A phenylalanine on a β-strand is the landmark of this site on a LexA family transcriptional regulator from Enterobacterales. The binder is a nanobody, edited one variant at a time, and each variant is compared with the best design so far, called the template. The structures and binding outcomes are all predictions, with no experimental measurement behind them.

Target sequence: MGFPSPAADYTEKPISLDALCIHKPHATYFMRAGQAYLRAGIQKGATLVVDASVKPFDGSIVIVALGGEFVVKRLRLHPAPALLPLDYAGTPVPIDLDDMDENNATRIFGVMTYCVNDMRTAEFDDTPYGIDS

Starting nanobody: QVQLVESGGGLVQAGGSLRLSCAASGFTSSNNQMAWYRQAPGKEREWVAAIFEKLDYIRYADSVKGRFTISRDNAKNTVYLQMNSLKPEDTAVYYCNVRLAEVAVDGDSYWGQGTQVTVSA

Backbone model:
């Protein structure tokens, strides 16, 4: 008596970017990176998958409504909520996550969950003084 | 072709009110943002108010909070700015702006011709 091969029972669904990236279609947005964030692995022109239903968490990359535009930031929750530049060192900007009583400068729109780079024209952050072997 | 037409500007005395309108056409995206900016003589253009359609999200600059109200008629693709308790420092050319890209630095942004608001002491 033989056992069926596990491969005979295996069903592999084709990989689909929609199935991979879109968990709540009504809250998922595709946006375009207007500049590169190379230390975060984001090329200029990349397609950004943003989920407005995901609760922001410590270290998440967030899309923030700032004045009349959206910007990309990194969220820090400890010791207190603040926004950091994504791709360089900068001064943390405090944020009130319950922004009903604060200045109306800043509000988180959603969390970036995926980034799709077009690698045909990719640009990389080259170290200016790398060590020769 | 995206077109933005502002109206409703004029001369008003301090403490008065004006309502600006911006009629937009040439796009059907439901994920856009509309905003008002202003530029006083000799100063840089500054943001005044924004409304983000899909978020029901409205923001104001500190200098106008409590005095100005932005609203939108989605059926007419028109954004309004109700300006109350006007001050001489509100004197500027007011520009309507629409941004069709959701999030981008240097994303597509369209501007109207502007409408002059003058507030006399």
């Amino acid at each position: 008596m033989g056992f069926p091969s596990p491969a005979a029972d295996y069903t592999e669904k084709p990989i689909s970017l929609d199935a991979l990236c879109i968990h709540k279609p009504h809250a998922t947005y595709f946006m375009r990176a207007g500049q590169a964030y190379l230390r975060a692995g984001i090329q200029k022109g990349a397609t950004l998958v943003v989920d407005a239903s995901v609760k922001p968490f410590d270290g998440s990359i967030v899309i923030v409504a700032l004045g009349g535009e959206f910007v990309v930031k990194r969220l820090r929750l400890h010791p207190a909520p603040a926004l950091l530049p994504l791709d360089y060192a900068g001064t943390p900007v405090p944020i009130d996550l319950d922004d009903m009583d604060e200045n109306n400068a800043t509000r988180i729109f959603g969390v970036m969950t995926y980034c799709v780079n077009d690698m045909r024209t990719a640009e990389f952050d080259d170290t200016p003084y790398g060590i020769d072997s | 072709q995206v077109q933005l037409v502002e109206s409703g500007g004029g001369l008003v005395q301090a403490g008065g009110s004006l309502r600006l309108s911006c009629a937009a056409s040439g796009f059907t995206s439901s994920n856009n943002q509309m905003a008002w900016y202003r530029q006083a003589p000799g100063k840089e253009r500054e943001w005044v108010a924004a409304i983000f359609e899909k978020l029901d999200y409205i923001r104001y600059a500190d200098s106008v909070k409590g005095r100005f109200t932005i609203s939108r008629d989605n059926a007419k693709n028109t954004v309004y700015l109700q300006m109350n308790s006007l001050k001489p420092e509100d004197t500027a050319v007011y520009y309507c702006n629409v941004r069709l890209a959701e999030v981008a630095v240097d994303g597509d942004s369209y501007w109207g011709q502007g409408t002059q608001v003058t507030v006399s002491a």

Numbering is sequential along each chain and follows no antibody scheme. The landmark is target Phe70, which the starting binder meets with Phe52 and Leu55 of CDR2 and Val103 of CDR3. Nearby, the binder's Trp47 and Ala50 lie against the target's Gly67–Gly68 turn.

## Positions 103 and 106

With tryptophan in place of Val103 and glycine in place of Asp106, the predicted hold on the target is firmer than the starting design's. Trp103 keeps valine's contact with target Met31 and its backbone hydrogen bond to Arg32, while trading Phe70 for Tyr29. Asp106 has no steady partner, whereas Gly106 bonds backbone to backbone with target Phe70. Either edit could account for the gain, and both enter the template.

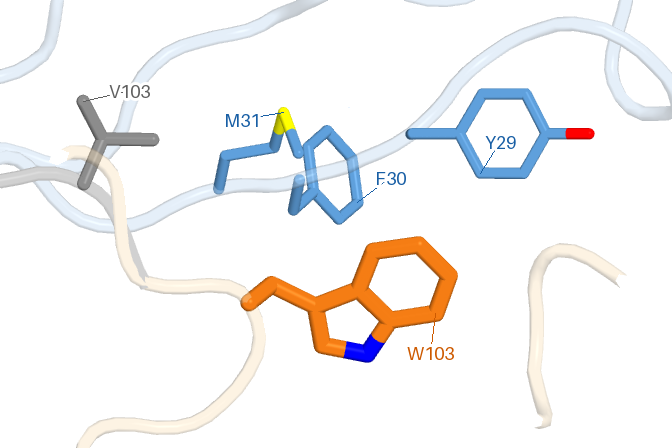
Tryptophan (orange) in place of Val103 (gray) near target Tyr29, Phe30 and Met31 (blue), with the old binder laid onto the new pose. Each close-up shows one of several predicted models, with close polar atoms joined by dashes; the discussion ignores those that don't recur across predictions.

## Position 104

Valine in place of Ala104 is predicted to be inconsequential for binding. The CDR3 alanine grazes target Arg32 and Phe70, and valine grazes Arg32 and Gly34, so its extra carbons seem to find little to cover. Elsewhere, binder Tyr57 gains a hydrogen bond to target Arg107 and binder Lys65 meets target Asn103, without evident benefit. The template stands.

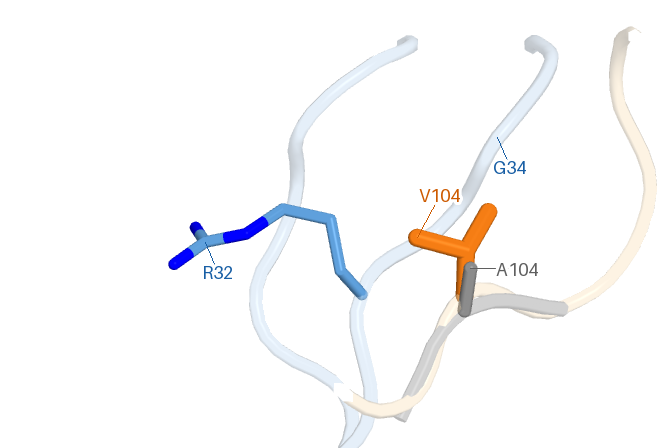
Valine in place of Ala104, beside target Arg32 and Gly34.

## Position 57

Aspartate in place of Tyr57 yields a binder predicted to be about equivalent to the template. This CDR2 position exchanges packing against target Ala65 for a salt bridge with Arg107. Other contacts shift: binder Arg59 moves its hydrogen bond from the backbone of target Asn104 to that of Gly67, and binder Gly106 loses its bond to target Phe70. Gains and losses may cancel, and tyrosine stays.

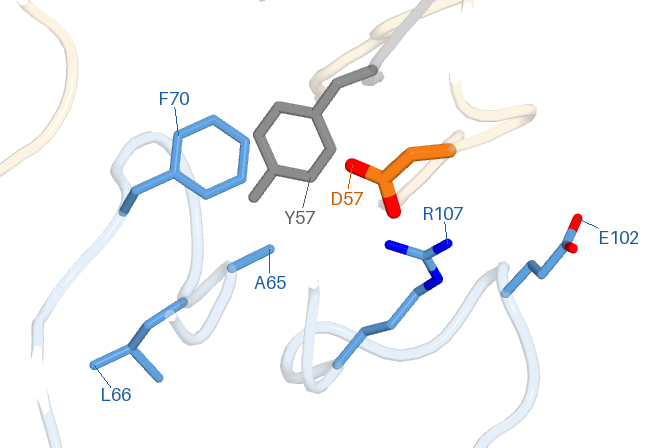
Aspartate in place of Tyr57, with target Ala65, Phe70 and Arg107.

## Positions 105 and 106

With threonine in place of Val105 and arginine in place of Gly106, the predicted hold is far looser, and no reliable pose emerges. In the template, Val105 nestles among target Met31, Ile63, Phe70, Val71 and Val72, its backbone bonded to Arg32 and Gly34. Threonine would bring a hydroxyl into this hydrophobic patch, and arginine may disrupt the glycine's backbone pairing with target Phe70. The effects cannot be separated, and neither edit is kept.

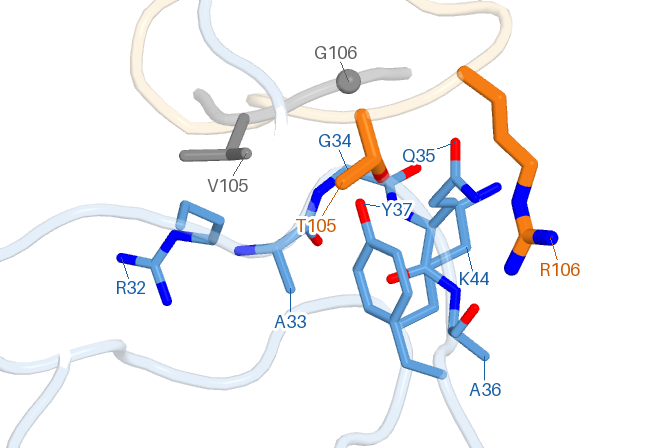
Threonine in place of Val105 and arginine in place of Gly106, laid onto the earlier pose near target Arg32, Gly34 and Gln35.

## Position 33

Tyrosine in place of Gln33 is predicted to harm binding. The CDR1 glutamine only brushes target Glu69 and Phe70. A rigid ring may not fit there, though the variant cannot be placed confidently enough to tell. Glutamine stays.

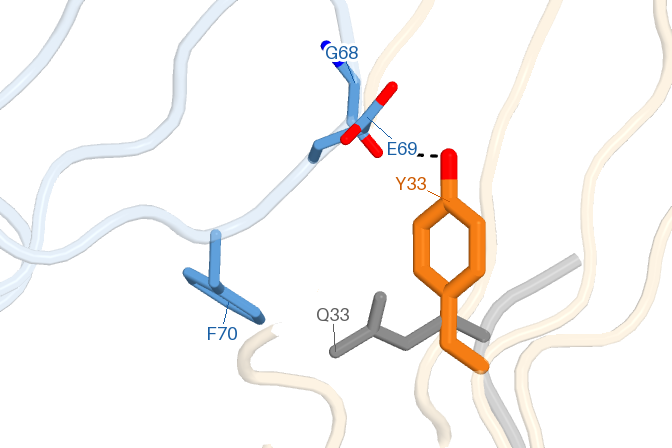
Tyrosine in place of Gln33, near target Gly68, Glu69 and Phe70.

## Position 57 again

Arginine in place of Tyr57 yields a binder expected to match the template. Tyrosine's contact with target Ala65 disappears, and arginine finds no lasting partner, which suggests that this contact contributes little. The template is unchanged.

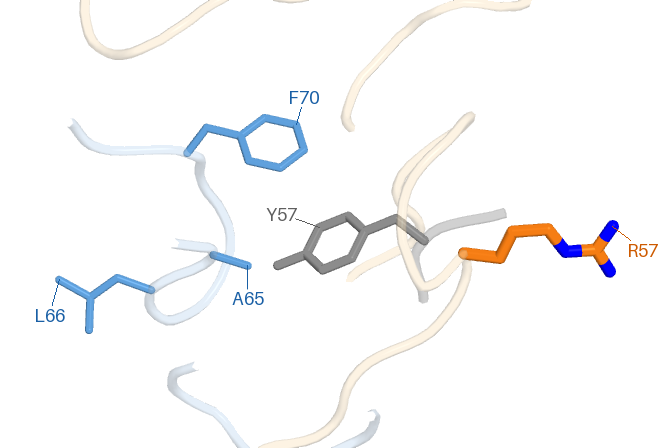
Arginine in place of Tyr57, near target Ala65, Leu66 and Phe70.

## Position 106

Judged against the template, the variant with methionine in place of Gly106 has a looser predicted hold. Its pose is uncertain, leaving the fate of the backbone bond to target Phe70 unknown. Glycine may allow a close approach or a backbone shape that both methionine and arginine hinder, and it is retained.

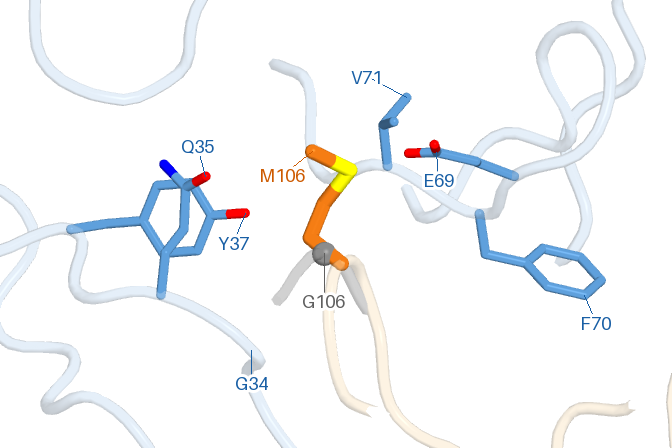
Methionine in place of Gly106, with target Gln35, Tyr37 and Phe70.

## Another residue at position 57

Methionine in place of Tyr57 is predicted to benefit binding. Where tyrosine rests on target Ala65, methionine reaches Phe70. Binder Arg59 now covers target Ala65, and binder Lys65 meets target Asn103. A flexible, nonpolar thioether suits an aromatic ring, which may explain why methionine helps where the charged replacements do not. Met57 joins the template.

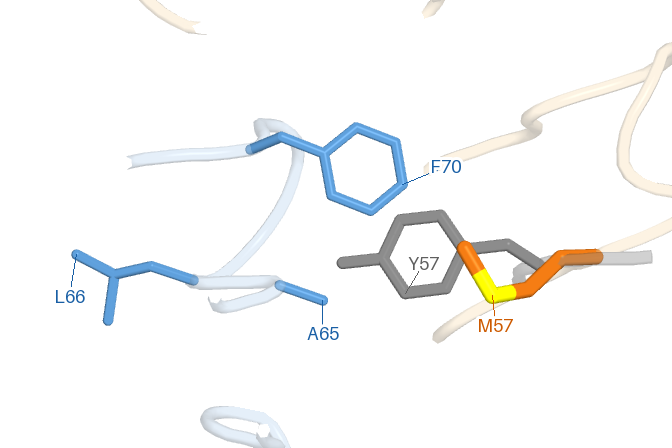
Methionine in place of Tyr57, near target Ala65, Leu66 and Phe70.

## Position 104 again

Arginine in place of Ala104 yields a binder modelled as looser. Like alanine, it only skims target Arg32 and Phe70, adding a light touch on Ala33, so the contacts do not explain the loss. Repulsion from target Arg32 is one possibility, consistent with the earlier tolerance of uncharged valine. Alanine stays.

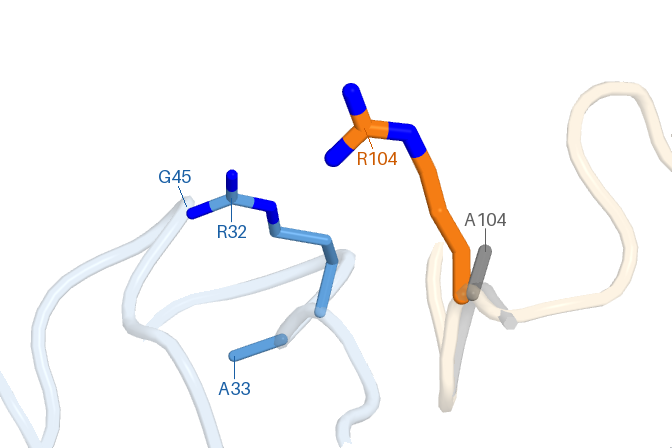
Arginine in place of Ala104, near target Arg32, Ala33 and Gly45.

## Position 50

With leucine in place of Ala50, the computed hold is looser than the template's. Both residues lie against target Gly68, but in the variant, binder Phe52 loses contact with target Gly68 and Glu69. A glycine turn offers little recess for a branched side chain, so leucine probably props the surfaces apart. The edit is dropped.

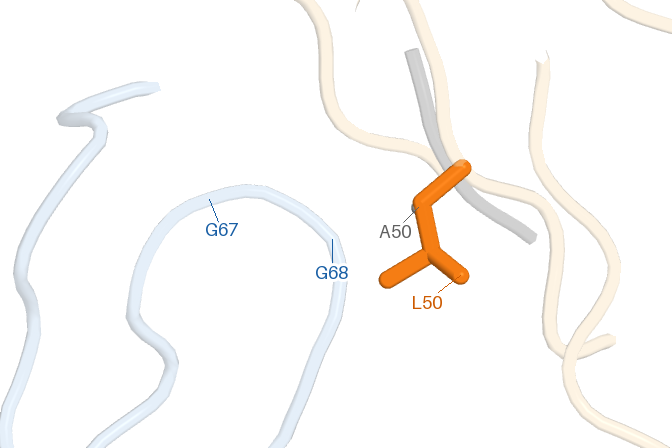
Leucine in place of Ala50, beside target Gly67 and Gly68.

## Positions 33 and 35

Tyrosine in place of Gln33, together with leucine in place of Ala35, is predicted to be very harmful. Both template residues lightly touch target Gly68, and the glutamine also brushes Glu69 and Phe70. The variant has no dependable pose. Tyrosine alone is unfavorable on the earlier template, and leucine may add crowding at the turn. Neither is kept.

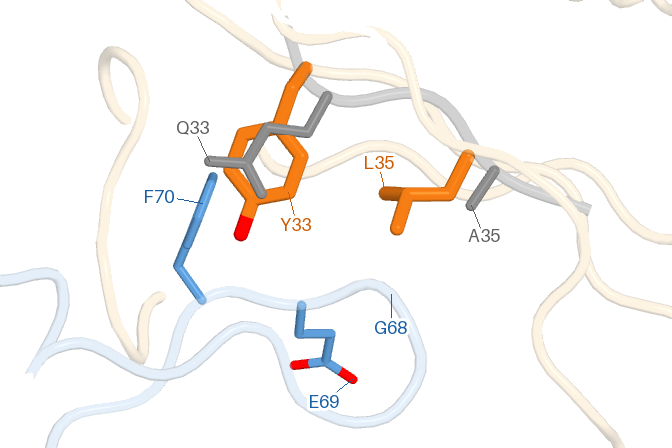
Tyrosine in place of Gln33 and leucine in place of Ala35, near target Gly68, Glu69 and Phe70.

## Position 107

Tryptophan in place of Gly107 yields a binder predicted to be far looser. The CDR3 glycine makes only glancing contact with target Gly34 and Gln35, yet without it no convincing pose is found. The loop may need glycine's small size or conformational freedom, and the template keeps it.

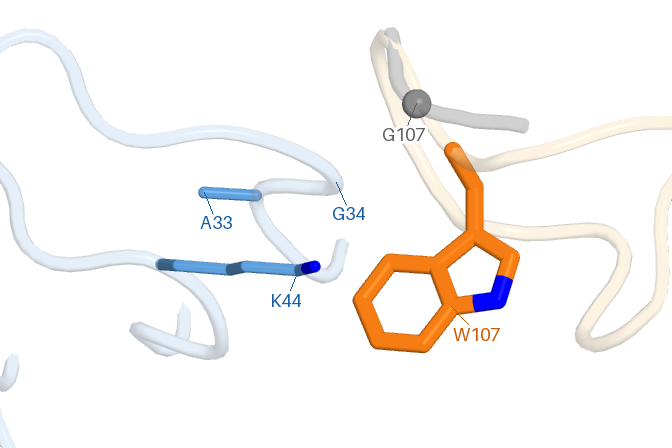
Tryptophan in place of Gly107, near target Ala33, Gly34 and Lys44.

## Positions 55 and 107

With tryptophan in place of Leu55 and asparagine in place of Gly107, the expected hold is far looser, and the pose is unresolved. Leu55 fits against the target's aromatic Tyr29, Phe70 and Phe109, where an indole could be too large. Losing the glycine beside target Gly34 might be enough by itself, however, so little can be concluded about position 55. Both edits are discarded.

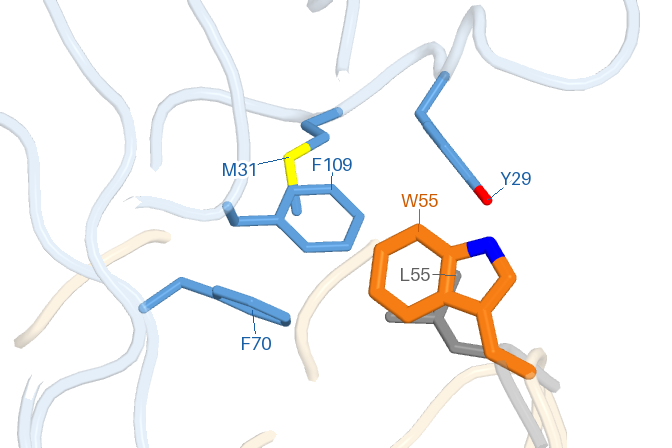
Tryptophan in place of Leu55, laid onto the earlier pose near target Tyr29, Phe70 and Phe109.

## Positions 99 and 107

Tyrosine in place of Arg99, with leucine in place of Gly107, is computed to harm binding greatly. Arg99 forms a salt bridge with target Glu69 that neutral tyrosine cannot reproduce, while leucine adds bulk near target Gly34 and Gln35. With paired edits and no trustworthy pose, the cost of each is unknown. The template stands.

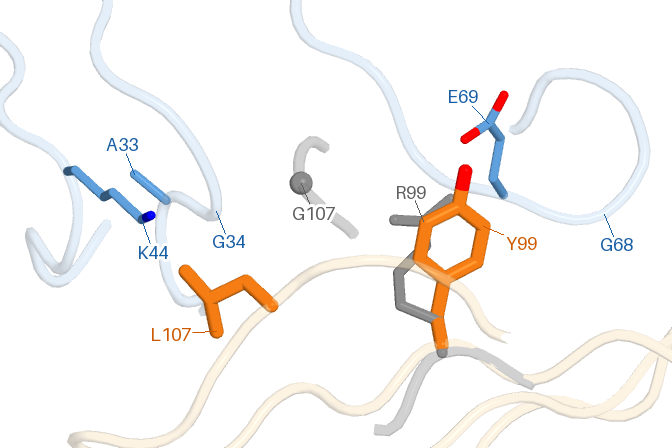
Tyrosine in place of Arg99 and leucine in place of Gly107, laid onto the earlier pose near target Gly34 and Glu69.

## Position 107 again

Aspartate in place of Gly107 yields a binder expected to be far looser, with no settled pose to replace the light contact with target Gly34 and Gln35. Since a small acid fares as poorly as a large aromatic, the likely cause is the loss of glycine itself. The edit is set aside.

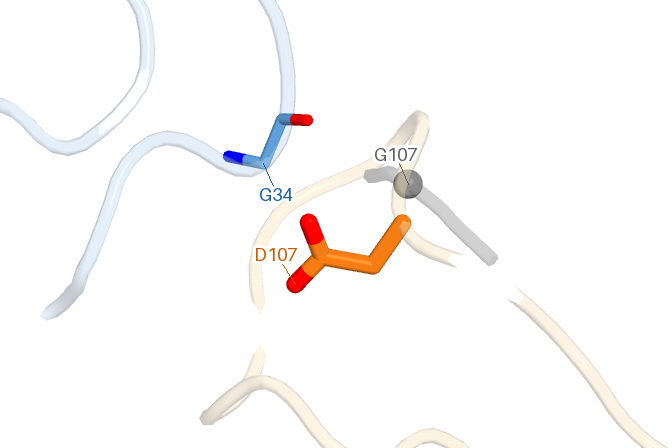
Aspartate in place of Gly107, beside target Gly34.

## Positions 58 and 107

With leucine in place of both Ile58 and Gly107, the predicted hold is looser. Either residue at 58 just grazes target Asn103. Leu107 still brushes target Gly34 but no longer Gln35, and binder Val105 loses contact with target Leu48. This hints that a side chain at 107 disturbs the neighboring hydrophobic anchor, although the edit at 58 may contribute. Neither is adopted.

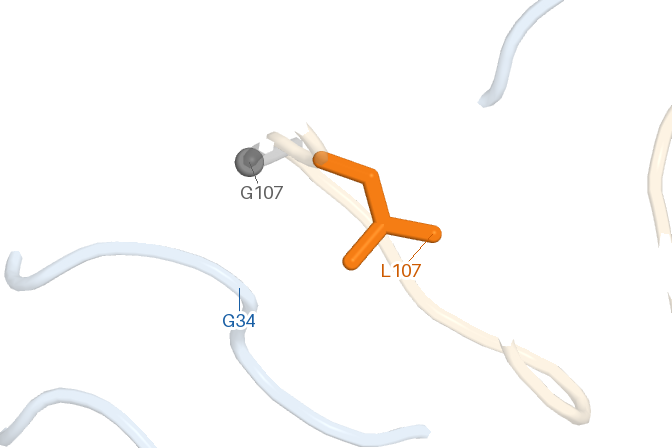
Leucine in place of Gly107, beside target Gly34.

## Position 103

Serine in place of Trp103 is predicted to be highly beneficial. Tryptophan's packing on target Tyr29 and Met31 disappears, as does its backbone bond to Arg32, and serine merely skims target Arg32 and Gly34. Binder Trp47 and Phe52 also lose contact with target Ala105 and Glu69, respectively. In return, binder Gln33 settles against target Phe70, and the backbone of binder Gly106 bonds to target Gln35.

Serine's own contacts do not explain the gain. A small polar residue may let the rest of CDR3 seat better. Ser103 enters the template.

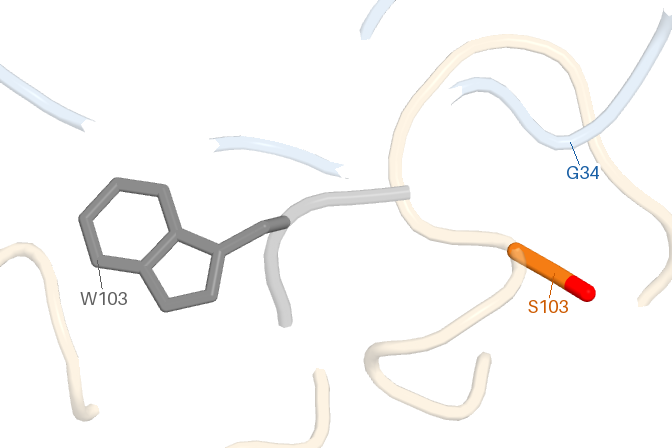
Serine in place of Trp103 near target Gly34, with the old binder laid onto the new pose.

## Positions 52 and 54

Leucine in place of Phe52, with isoleucine in place of Lys54, yields a binder modelled as far looser. Phe52 spans target Gly68 and Phe70, whereas leucine reaches only Phe70. Lys54 scarcely meets target Phe30, and isoleucine turns to Phe70. Meanwhile, binder Met57 loses target Phe70, and binder Gly106 loses its bond to target Gln35. The new side chains may displace better partners around the ring, though neither edit is isolated. Both are dropped.

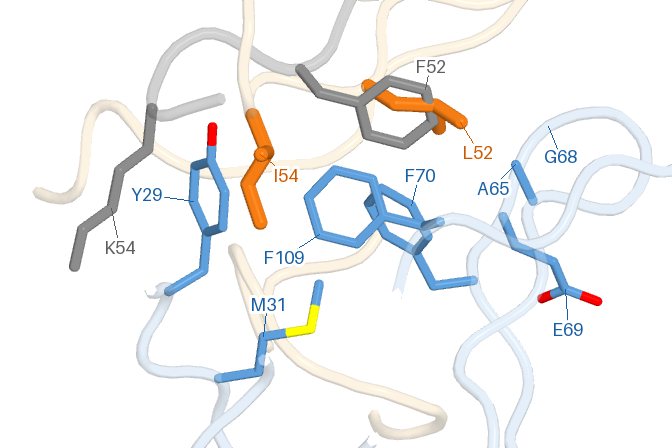
Leucine in place of Phe52 and isoleucine in place of Lys54, with target Gly68, Phe70 and Phe109.

## The resulting design

The best design carries methionine in place of Tyr57, serine in place of Val103 and glycine in place of Asp106. It is predicted to bind far better than the starting nanobody, with moderate confidence in the modelled interface.

Final nanobody: QVQLVESGGGLVQAGGSLRLSCAASGFTSSNNQMAWYRQAPGKEREWVAAIFEKLDMIRYADSVKGRFTISRDNAKNTVYLQMNSLKPEDTAVYYCNVRLAESAVGGDSYWGQGTQVTVSA

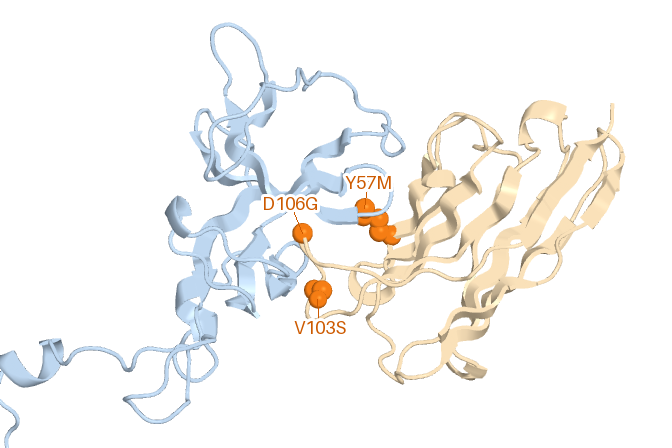
The final complex, with the target pale blue, the binder pale orange and the side chains that differ from the start as orange spheres.

## What the target asks of a binder

The predictions favor a largely nonpolar collar around target Phe70, made of the binder's aromatic Phe52, aliphatic Leu55 and flexible Met57, with Gln33 alongside. They also favor a CDR3 that lies close to the target's backbone. Hydrophobic Val105 packs among target Met31, Leu48, Phe70 and Val71 and bonds through its backbone to Arg32 and Gly34. Around this anchor, glycine is preferred at binder positions 106 and 107, and serine is much preferred to tryptophan at 103.

At the target's glycine turn, the favored design keeps Trp47 and a small Ala50. Basic residues complete the interface: binder Arg99 and Lys65 pair with target Glu69 and Asp101, and binder Arg59 bonds to the target's backbone, although no variant tests these individually.

The predictions disfavor bulk at binder positions 33 and 50, arginine at 104, and replacement of either Gly106 or Gly107. At this site, a residue with few contacts does not necessarily have room to grow.